Supplementary Note: Substitutions in a Nanobody Directed at the DNA-Binding Repressor PuuR

The target is PuuR, a DNA-binding transcriptional repressor from Eubacteriales, and the chain used here may be only one domain of it. The chosen site poses a problem of charge. Much of it is basic, with lysine and arginine side chains on neighbouring helices, yet between them lie small residues, amide side chains and only a little exposed hydrophobic surface. A binder must therefore offer negative charge where the target is positive, hydrogen-bonding groups where it carries amides, and side chains of modest size where it is tight.

Target sequence: MVTIDMEKTGKKIKEIRKRSGMTIRQVQEACGISAAAVCKWQNGQAMPTLDNLIILADLWDVKMDDLIVRQVS

Starting nanobody sequence: QVQLQESGGGLVQAGDSLRLSCAASGRTSDLELMGWFRQAPGKEREFVAASGRRTYYADSVKGRFTISRNNAKNTVYLQMNSLKPEDTAVYYCVATTDDDDQIGRREDDYLYWGQGTQVTVSS

A model of the two together, with the target as the first chain:
Amino acid sequence: MVTIDMEKTGKKIKEIRKRSGMTIRQVQEACGISAAAVCKWQNGQAMPTLDNLIILADLWDVKMDDLIVRQVS
Amino acid sequence: QVQLQESGGGLVQAGDSLRLSCAASGRTSDLELMGWFRQAPGKEREFVAASGRRTYYADSVKGRFTISRNNAKNTVYLQMNSLKPEDTAVYYCVATTDDDDQIGRREDDYLYWGQGTQVTVSS
């Protein structure tokens, strides 16, 4: 069964944000959400919506699939 | 994932000092920014202080209040000196998992909130 590794996906999102030089405030403004919500994504407590994944992928010049870590169980 | 528990509130006289404590439990290793908000009766909740990469204070408490942290105990403290009746409020401990020097003063910057502790300053 293939699922999302929420914790590793959150860490990947945080890693890519920092490499792009983008602040939490800038992500919050681009996606129209709170800074707490960005923190939720980064610590694996929530997954960005598909619309937000599209925004993040465009902002960071990556594919949406690059933001997601899968696990096989 | 994180629970915050405030303690140290109470009734004091104007001019007195009081120290609030907030202990974090659960998944605390990721906490980067901790702080305090307060809400007086009939007023909006307002920022008091935060401690992360830098320390921030509301203008109304600067010079009277000091925030400090003991990271080994996952505890944040608020030392409140020269208390005034207008400091009367419920004080909320707050925390979140990232700190980029640009967040910390807004309510919606914080992921975790305590239940609050009452501070009453009589004249």

Residues are numbered sequentially along each chain, not by an antibody scheme. Structures and binding changes alike are computed predictions; no measurement has confirmed them.

In the modelled starting complex, most contacts come from the nanobody's CDR3. Binder Asp98 forms salt bridges with target Lys14 and Arg17, touches Ile24 and hydrogen-bonds to Gln42. Asp100 hydrogen-bonds to the backbone of Ile24, Asp109 pairs with Arg25, Leu111 lies against Ala36 and Lys40, and Tyr112 hydrogen-bonds to Gln45. From CDR1, Arg27 pairs with Glu7 and Glu32 with Lys14. Each mutant below is built on the running best, which at the outset is this starting design.

The first mutant carries two substitutions, Leu31Ile in CDR1 and Asp99Tyr in CDR3. All told, the Leu31Ile/Asp99Tyr variant is predicted to bind the target more strongly, and it becomes the running best. Residue 31 has no lasting target contact before or after, and residue 99 only grazes Ile24 in either form. Elsewhere, Asp100 gains a hydrogen bond to the backbone of Arg25, while Glu32 loses its salt bridge with Lys14. These mixed changes do not clearly explain the gain, and the two substitutions cannot be separated.

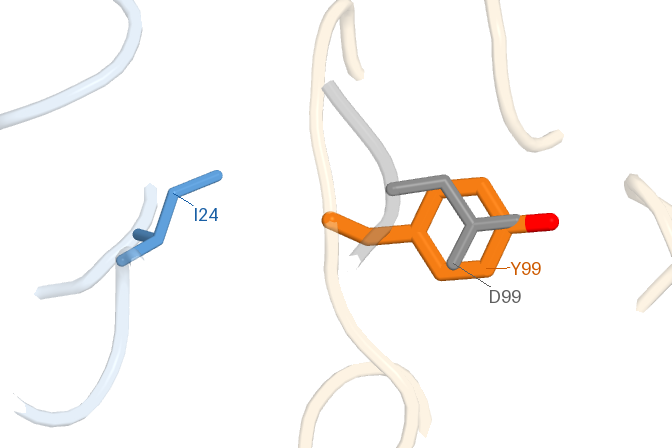
Close-up of binder Asp99Tyr, with the old side chain in gray, the new one in orange and target residue Ile24 in blue. Throughout, dashed lines are the polar contacts of just the one model drawn; some don't hold up in repeat predictions, and the text doesn't count them.

The next mutant combines Ile103Gln and Leu111Val, both in CDR3. In comparison to the running best, the binder carrying Ile103Gln and Leu111Val shows a predicted gain in affinity for the target, and both substitutions are carried forward. Ile103 rests against Arg25 and Ala35; Gln103 instead hydrogen-bonds to target Gln28. Val111 keeps the contact with Lys40 and also meets Ala36. A polar side chain plausibly suits the amide of Gln28 better than an aliphatic one does, though the share owed to each substitution is unknown.

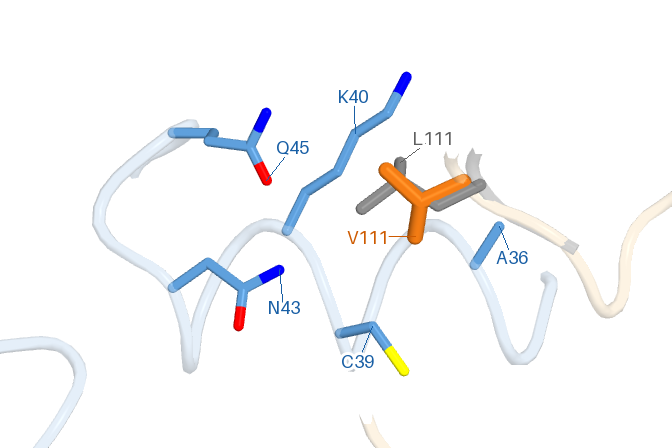
Close-up of binder Leu111Val beside target residues Ala36, Cys39, Lys40, Asn43 and Gln45.

Arg27Tyr in CDR1 and Tyr112Ser in CDR3 are then introduced together. The Arg27Tyr/Tyr112Ser variant binds the target far worse, probably, so the running best is kept. Arg27 gives up its salt bridge with Glu7, and Tyr27 finds no lasting contact in its place. Tyr112 both touches and hydrogen-bonds to Gln45, whereas Ser112 does neither. The smaller serine probably cannot fill the tyrosine's place, but this pair alone does not show which loss matters more.

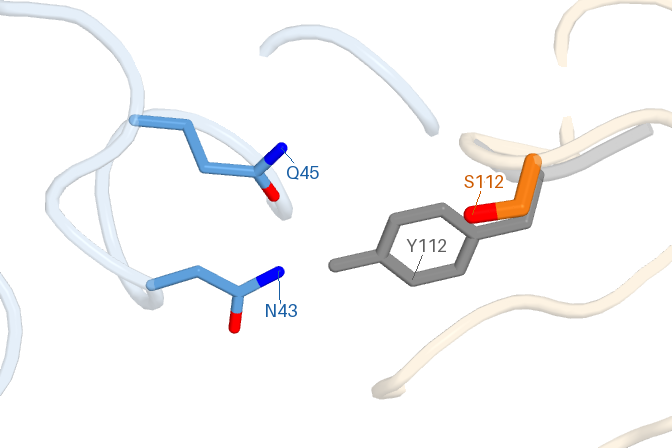
Close-up of binder Tyr112Ser beside target residues Asn43 and Gln45.

Thr96Tyr is a single substitution at the start of CDR3. The Thr96Tyr variant should bind the target far less tightly than the running best, by prediction, and is not adopted. Thr96 has only a slight contact with target Cys39. The model does not settle on a reliable placement for the mutant, so its new contacts cannot be read. The large aromatic ring may simply be too big for a place held by a small threonine.

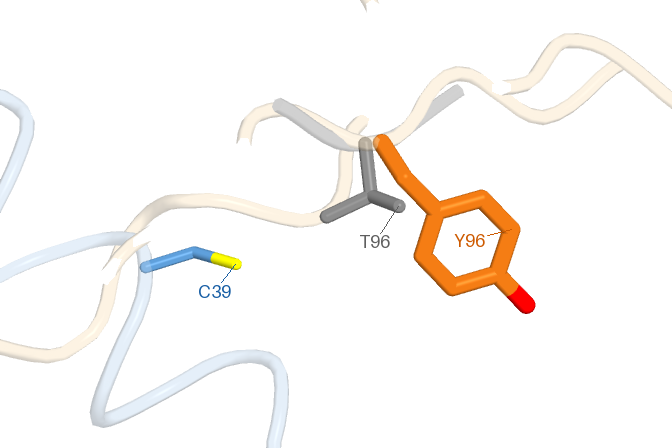
Close-up of binder Thr96Tyr near target residue Cys39, with the variant laid onto the earlier design's pose.

Asp100Ala, again a single substitution, trims a CDR3 acid to a methyl group. Variant Asp100Ala on the binder; predicted affinity greatly decreased relative to the running best, which stands. Asp100 lies against Arg25 in the running best, and no dependable arrangement is modelled once alanine replaces it. Alanine has neither the charge nor the polarity of aspartate, a likely handicap beside a basic residue.

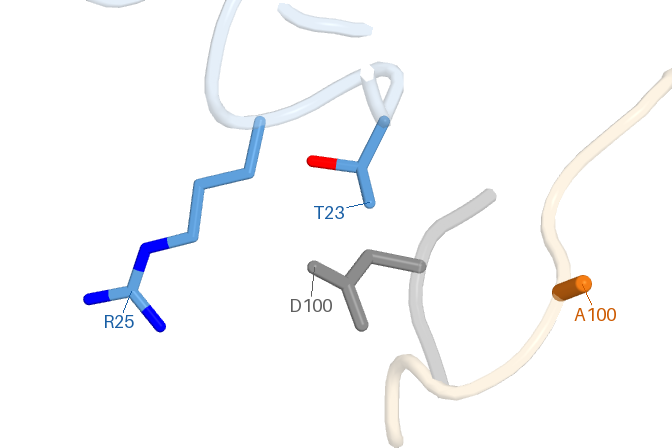
Close-up of binder Asp100Ala near target residues Thr23 and Arg25, with the variant laid onto the earlier design's pose.

Asp108Tyr and Val111Arg alter two positions late in CDR3. All told, the Asp108Tyr/Val111Arg variant is predicted to bind the target much more weakly, and the running best is unchanged. Asp108 touches Ser34 and shares a backbone-to-backbone hydrogen bond with Ala36; Val111 sits against Ala36 and Lys40. The mutant's own contacts are too uncertain to describe. Arginine would bring positive charge towards Lys40, which probably hurts, but the effect of the tyrosine cannot be told apart from it.

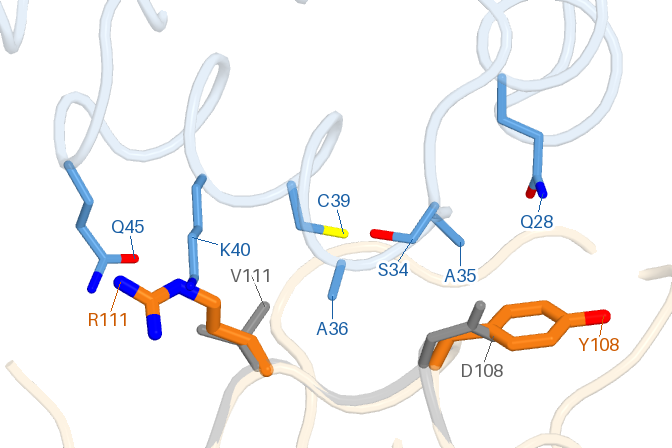
Close-up of binder Asp108Tyr and Val111Arg near target residues Gln28, Ser34, Ala35, Ala36, Cys39, Lys40 and Gln45, with the variant laid onto the earlier design's pose.

Asp98Gly and Asp109Glu come together in the following mutant. In comparison to the running best, the binder carrying Asp98Gly and Asp109Glu shows a large predicted loss of affinity for the target, and neither is retained. Asp98 holds salt bridges with Lys14 and Arg17, a hydrogen bond to Gln42 and a contact with Ile24. Glycine has no side chain with which to make them. Asp109 now only brushes Ala35 and Ala36, and glutamate keeps its charge while adding length. The missing acid at 98 is the more obvious suspect, though the pair does not prove it.

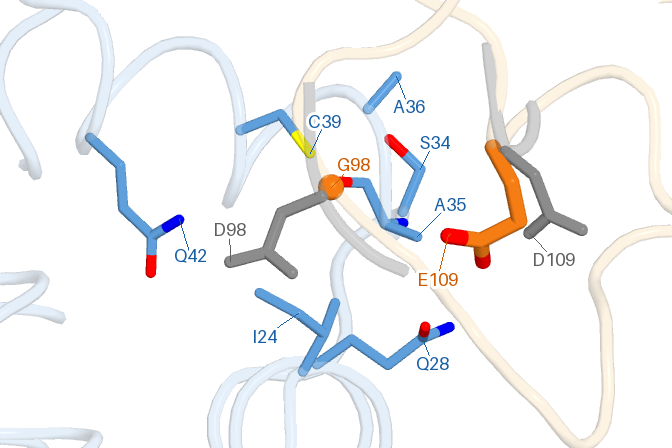
Close-up of binder Asp98Gly and Asp109Glu near target residues Ile24, Gln28, Ser34, Ala35, Ala36, Cys39 and Gln42, with the variant laid onto the earlier design's pose.

Asp100Gly and Tyr112Phe form another CDR3 pair. The Asp100Gly/Tyr112Phe variant binds the target far worse, probably, and the running best stays in place. Glycine removes the acid that lies against Arg25. Phenylalanine keeps the aromatic ring of Tyr112 but not the hydroxyl, and with it the side chain's means of hydrogen-bonding to Gln45. Either loss could contribute; the model gives no trustworthy pose from which to weigh them.

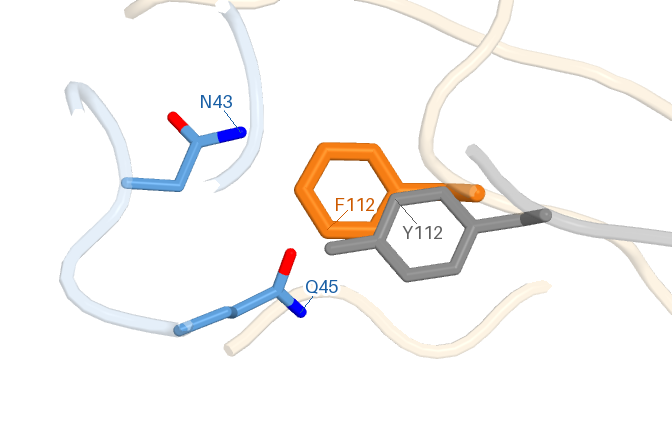
Close-up of binder Tyr112Phe beside target residues Asn43 and Gln45.

Tyr99Arg replaces the tyrosine introduced in the first mutant. The Tyr99Arg variant should bind the target far less tightly than the running best, according to the prediction, so Tyr99 remains. That tyrosine has only a marginal contact with Ile24, and the arginine's position is not reliably modelled. Adding positive charge to a binder that faces a basic surface is probably unfavourable, although such a slight contact leaves the size of the drop largely unexplained.

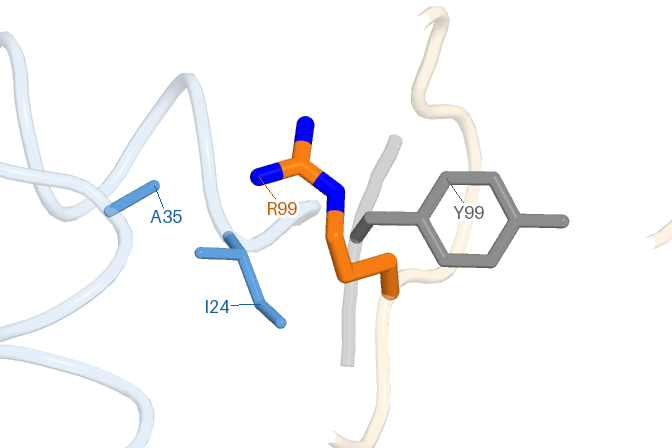
Close-up of binder Tyr99Arg beside target residues Ile24 and Ala35.

Thr97Asp and Asp100Asn add one CDR3 acid and neutralise another. Variant Thr97Asp/Asp100Asn on the binder; predicted affinity greatly decreased relative to the running best, which is retained. Thr97 touches and hydrogen-bonds to target Asn43, while Asp100 lies against Arg25. No firm contacts can be assigned to the mutant. Asparagine is close to aspartate in size but lacks its charge, so lost attraction to the basic site may contribute; the part played by Thr97Asp remains open.

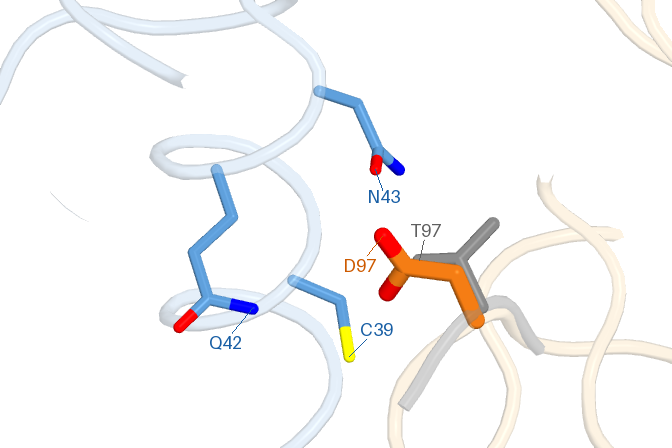
Close-up of binder Thr97Asp near target residues Cys39, Gln42 and Asn43, with the variant laid onto the earlier design's pose.

Gln102Glu is a single substitution that puts an acid in place of an amide in CDR3. All told, the Gln102Glu variant is predicted to bind the target more strongly, and it becomes the new running best. Gln102 is only marginally in contact with Arg25, and Glu102 makes no lasting contact at all. Nearby, Asp100 gains a contact with Ile24. The added negative charge may favour the basic surface from a distance, an inference that the direct contacts alone cannot establish.

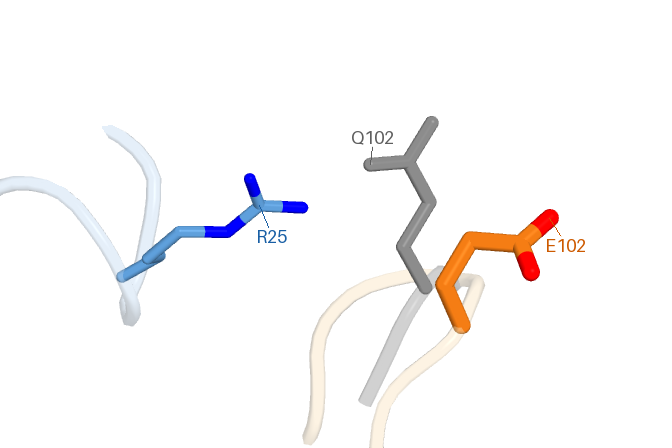
Close-up of binder Gln102Glu beside target residue Arg25.

Arg27Tyr now appears without a companion. In comparison to the running best, the binder carrying Arg27Tyr shows essentially no predicted change in affinity for the target, and Arg27 is kept. The salt bridge with Glu7 gives way to a faint contact between Tyr27 and the same residue. Meanwhile, binder Gln1 gains a hydrogen bond to Gln45, which may offset the loss. This near-neutral result also suggests that Tyr112Ser accounts for most of the earlier pair's decline, though that pair was built on a slightly different design.

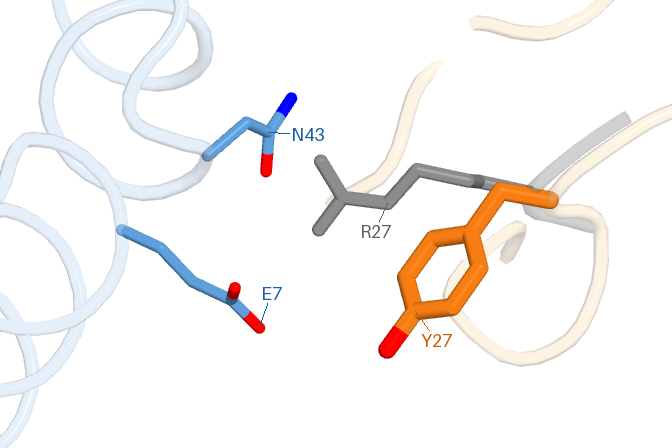
Close-up of binder Arg27Tyr beside target residues Glu7 and Asn43.

Thr96Asn and Gln103Ile are tested together in CDR3. The Thr96Asn/Gln103Ile variant binds the target far worse, probably, and is set aside. Asn96 makes a fuller contact with Cys39 than Thr96 does, and Ile103 leans on Ile24, Arg25 and Ala35. What disappears is the hydrogen bond from Gln103 to Gln28. Isoleucine cannot replace that polar interaction, a plausible part of the loss, but the effect of Asn96 is not isolated.

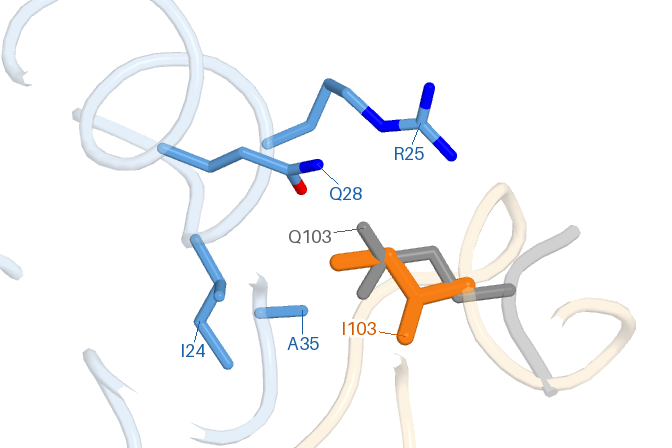
Close-up of binder Gln103Ile beside target residues Ile24, Arg25, Gln28 and Ala35.

Asp98Tyr and Tyr110Arg make up the next mutant. The Asp98Tyr/Tyr110Arg variant should bind the target far less tightly than the running best, on the computed evidence, and the running best is unaltered. Tyrosine at 98 lacks the negative charge that pairs with Lys14 and Arg17, the likeliest weakness here. Tyr110 merely skims Ala36, and arginine adds positive charge at that point. The modelled mutant has no well-defined interface, so the two effects remain entangled.

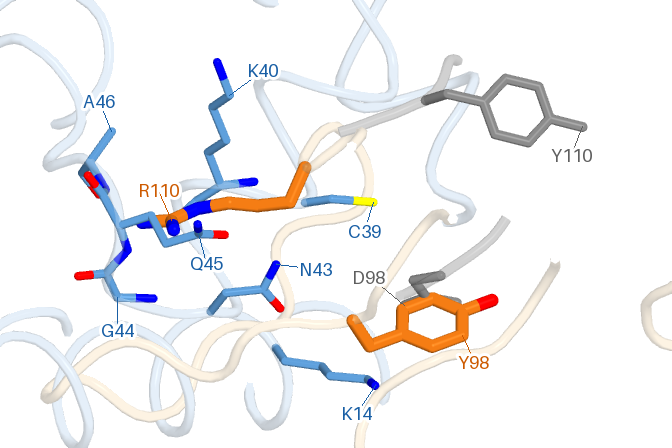
Close-up of binder Asp98Tyr and Tyr110Arg near target residues Lys14, Cys39, Lys40, Asn43, Gly44, Gln45 and Ala46, with the variant laid onto the earlier design's pose.

Tyr99Gln and Val111Ile are introduced as a pair. Variant Tyr99Gln/Val111Ile on the binder; predicted affinity greatly decreased relative to the running best, and neither change is kept. Gln99 has the same light contact with Ile24 as Tyr99. Ile111 retains Ala36 and Lys40 and adds Cys39, yet Gln103 loses its hydrogen bond to Gln28. That lost bond may matter more than the extra contact, but the cause cannot be assigned to either substitution.

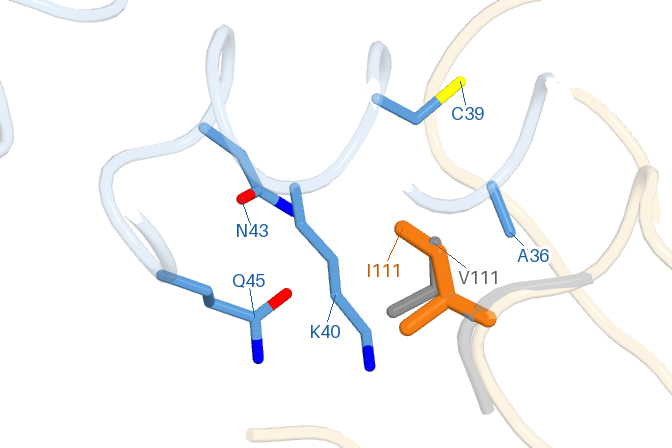
Close-up of binder Val111Ile beside target residues Ala36, Cys39, Lys40, Asn43 and Gln45.

Tyr110Phe and Val111Ile change adjacent CDR3 residues. All told, the Tyr110Phe/Val111Ile variant is predicted to bind the target much more weakly, leaving the running best as it was. Phe110 has the same slight contact with Ala36 as Tyr110, and Ile111 again adds Cys39 to its contacts with Ala36 and Lys40. Nothing in these contacts accounts for so large a loss.

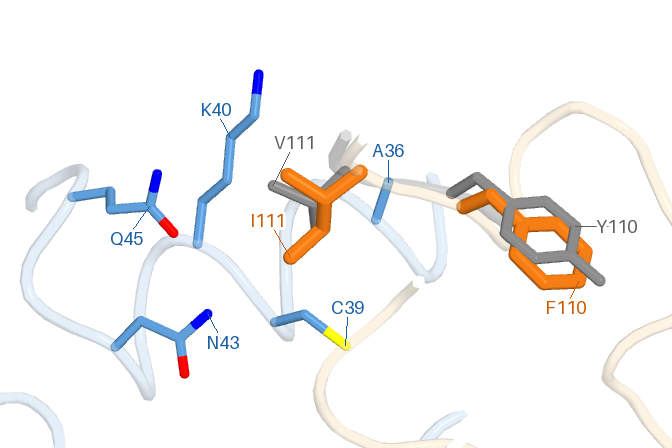
Close-up of binder Tyr110Phe and Val111Ile beside target residues Ala36, Cys39, Lys40, Asn43 and Gln45.

Tyr112Asn changes residue 112 by itself. In comparison to the running best, the binder carrying Tyr112Asn shows a large predicted loss of affinity for the target, so Tyr112 stays. Tyr112 touches and hydrogen-bonds to Gln45; Asn112 has no lasting contact with the target. Asparagine is polar but smaller and not aromatic, so it probably cannot stand in for tyrosine.

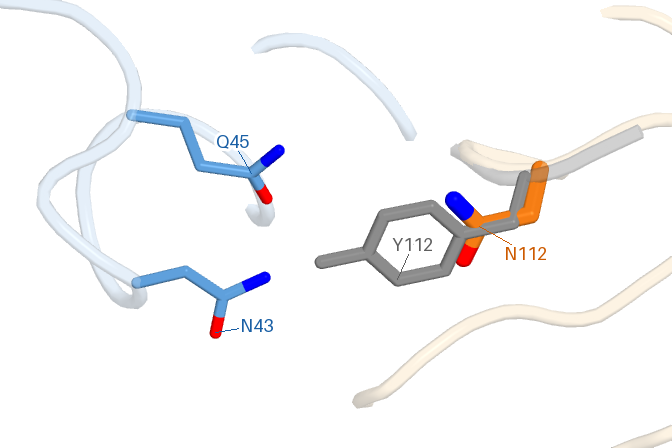
Close-up of binder Tyr112Asn beside target residues Asn43 and Gln45.

Tyr99Phe and Asp109Gln are combined next. The Tyr99Phe/Asp109Gln variant binds the target far worse, probably, and is not carried forward. Tyr99 and Asp109 make only light contacts, with Ile24 and with Ala35 and Ala36 respectively. Phenylalanine removes a hydroxyl and glutamine removes a negative charge. Losing that charge may weaken attraction to the basic site, but the modelled mutant is too uncertain to divide the blame.

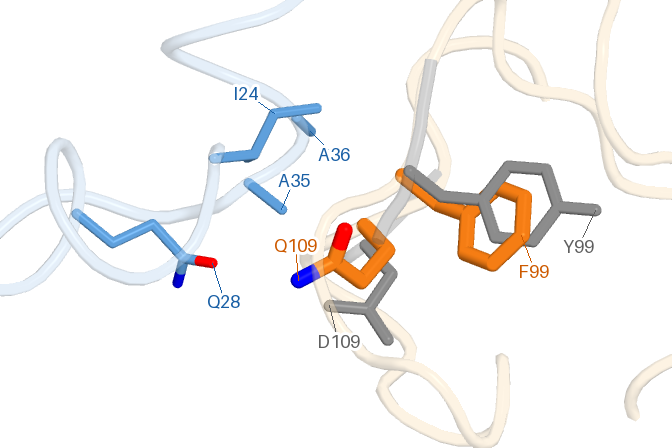
Close-up of binder Tyr99Phe and Asp109Gln near target residues Ile24, Gln28, Ala35 and Ala36, with the variant laid onto the earlier design's pose.

Asp100Lys reverses the charge at position 100. The Asp100Lys variant should bind the target far less tightly than the running best, as modelled, and the running best is retained. Asp100 now touches Thr23 and Ile24, and its side chain hydrogen-bonds to the backbone of Ile24 and Arg25. No reliable set of contacts replaces these in the mutant. A positive lysine is likely to be repelled by nearby Arg25.

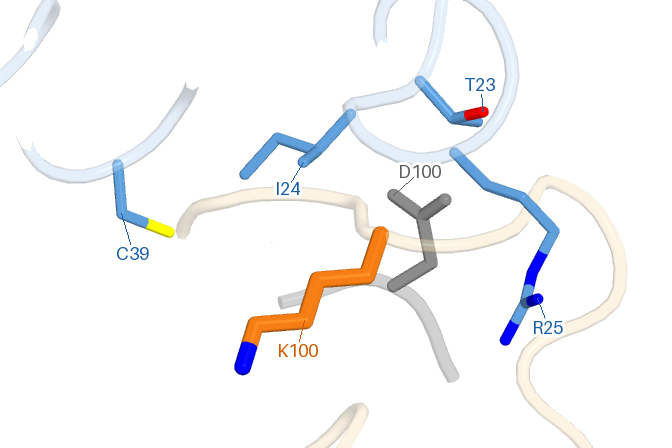
Close-up of binder Asp100Lys beside target residues Thr23, Ile24, Arg25 and Cys39.

The overall best is thus the design carrying Leu31Ile, Asp99Tyr, Gln102Glu, Ile103Gln and Leu111Val, with a large predicted improvement in binding over the starting nanobody.

Final nanobody sequence: QVQLQESGGGLVQAGDSLRLSCAASGRTSDIELMGWFRQAPGKEREFVAASGRRTYYADSVKGRFTISRNNAKNTVYLQMNSLKPEDTAVYYCVATTDYDDEQGRREDDYVYWGQGTQVTVSS

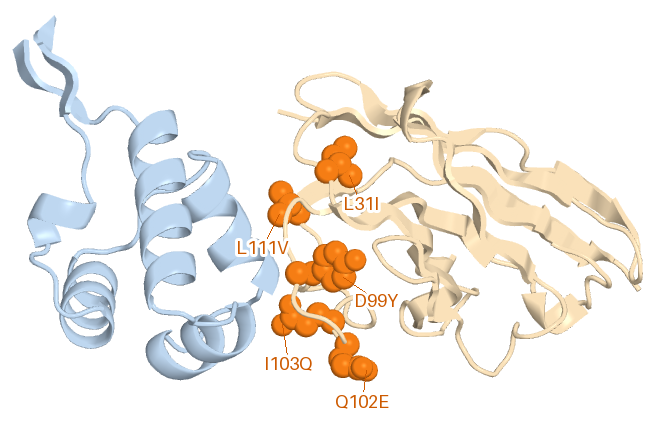
The whole final complex, with the target in pale blue, the binder in pale orange and the side chains that differ from the start shown as orange spheres.

Taken together, the predictions favour a CDR3 that meets this basic site with well-placed acids. Position 100 is the clearest case: alanine and lysine each bring a large predicted loss on their own, and glycine and asparagine do so in pairs, so aspartate is strongly preferred. Aspartate also looks right at 98, where it reaches Lys14, Arg17 and Gln42, although both replacements there came with a partner. Glutamate at 102 helps by itself, without a lasting contact. Aspartate at 108 and 109 is best kept, with less certainty, since neither was varied alone.

Position 112 calls for tyrosine to engage Gln45. Asparagine alone is predicted to be far worse, and serine and phenylalanine fare no better in pairs. Glutamine at 103 suits Gln28, and threonine at 97 suits Asn43, but both lessons rest on paired substitutions. At 111, valine is the favoured aliphatic side chain against Ala36 and Lys40; isoleucine and arginine appear only in losing pairs. Threonine at 96 should not become tyrosine, and asparagine there is doubtful. Tyrosine at 99 is preferred to arginine, for reasons the contacts show poorly, while position 27 tolerates either arginine or tyrosine.

What the predictions advise against is positive charge in CDR3, loss of the key acids, and bulk added where a small side chain sits. They also caution against counting contacts: isoleucine at 103 or 111 touches as much of the target or more, yet appears in mutants predicted to bind far worse.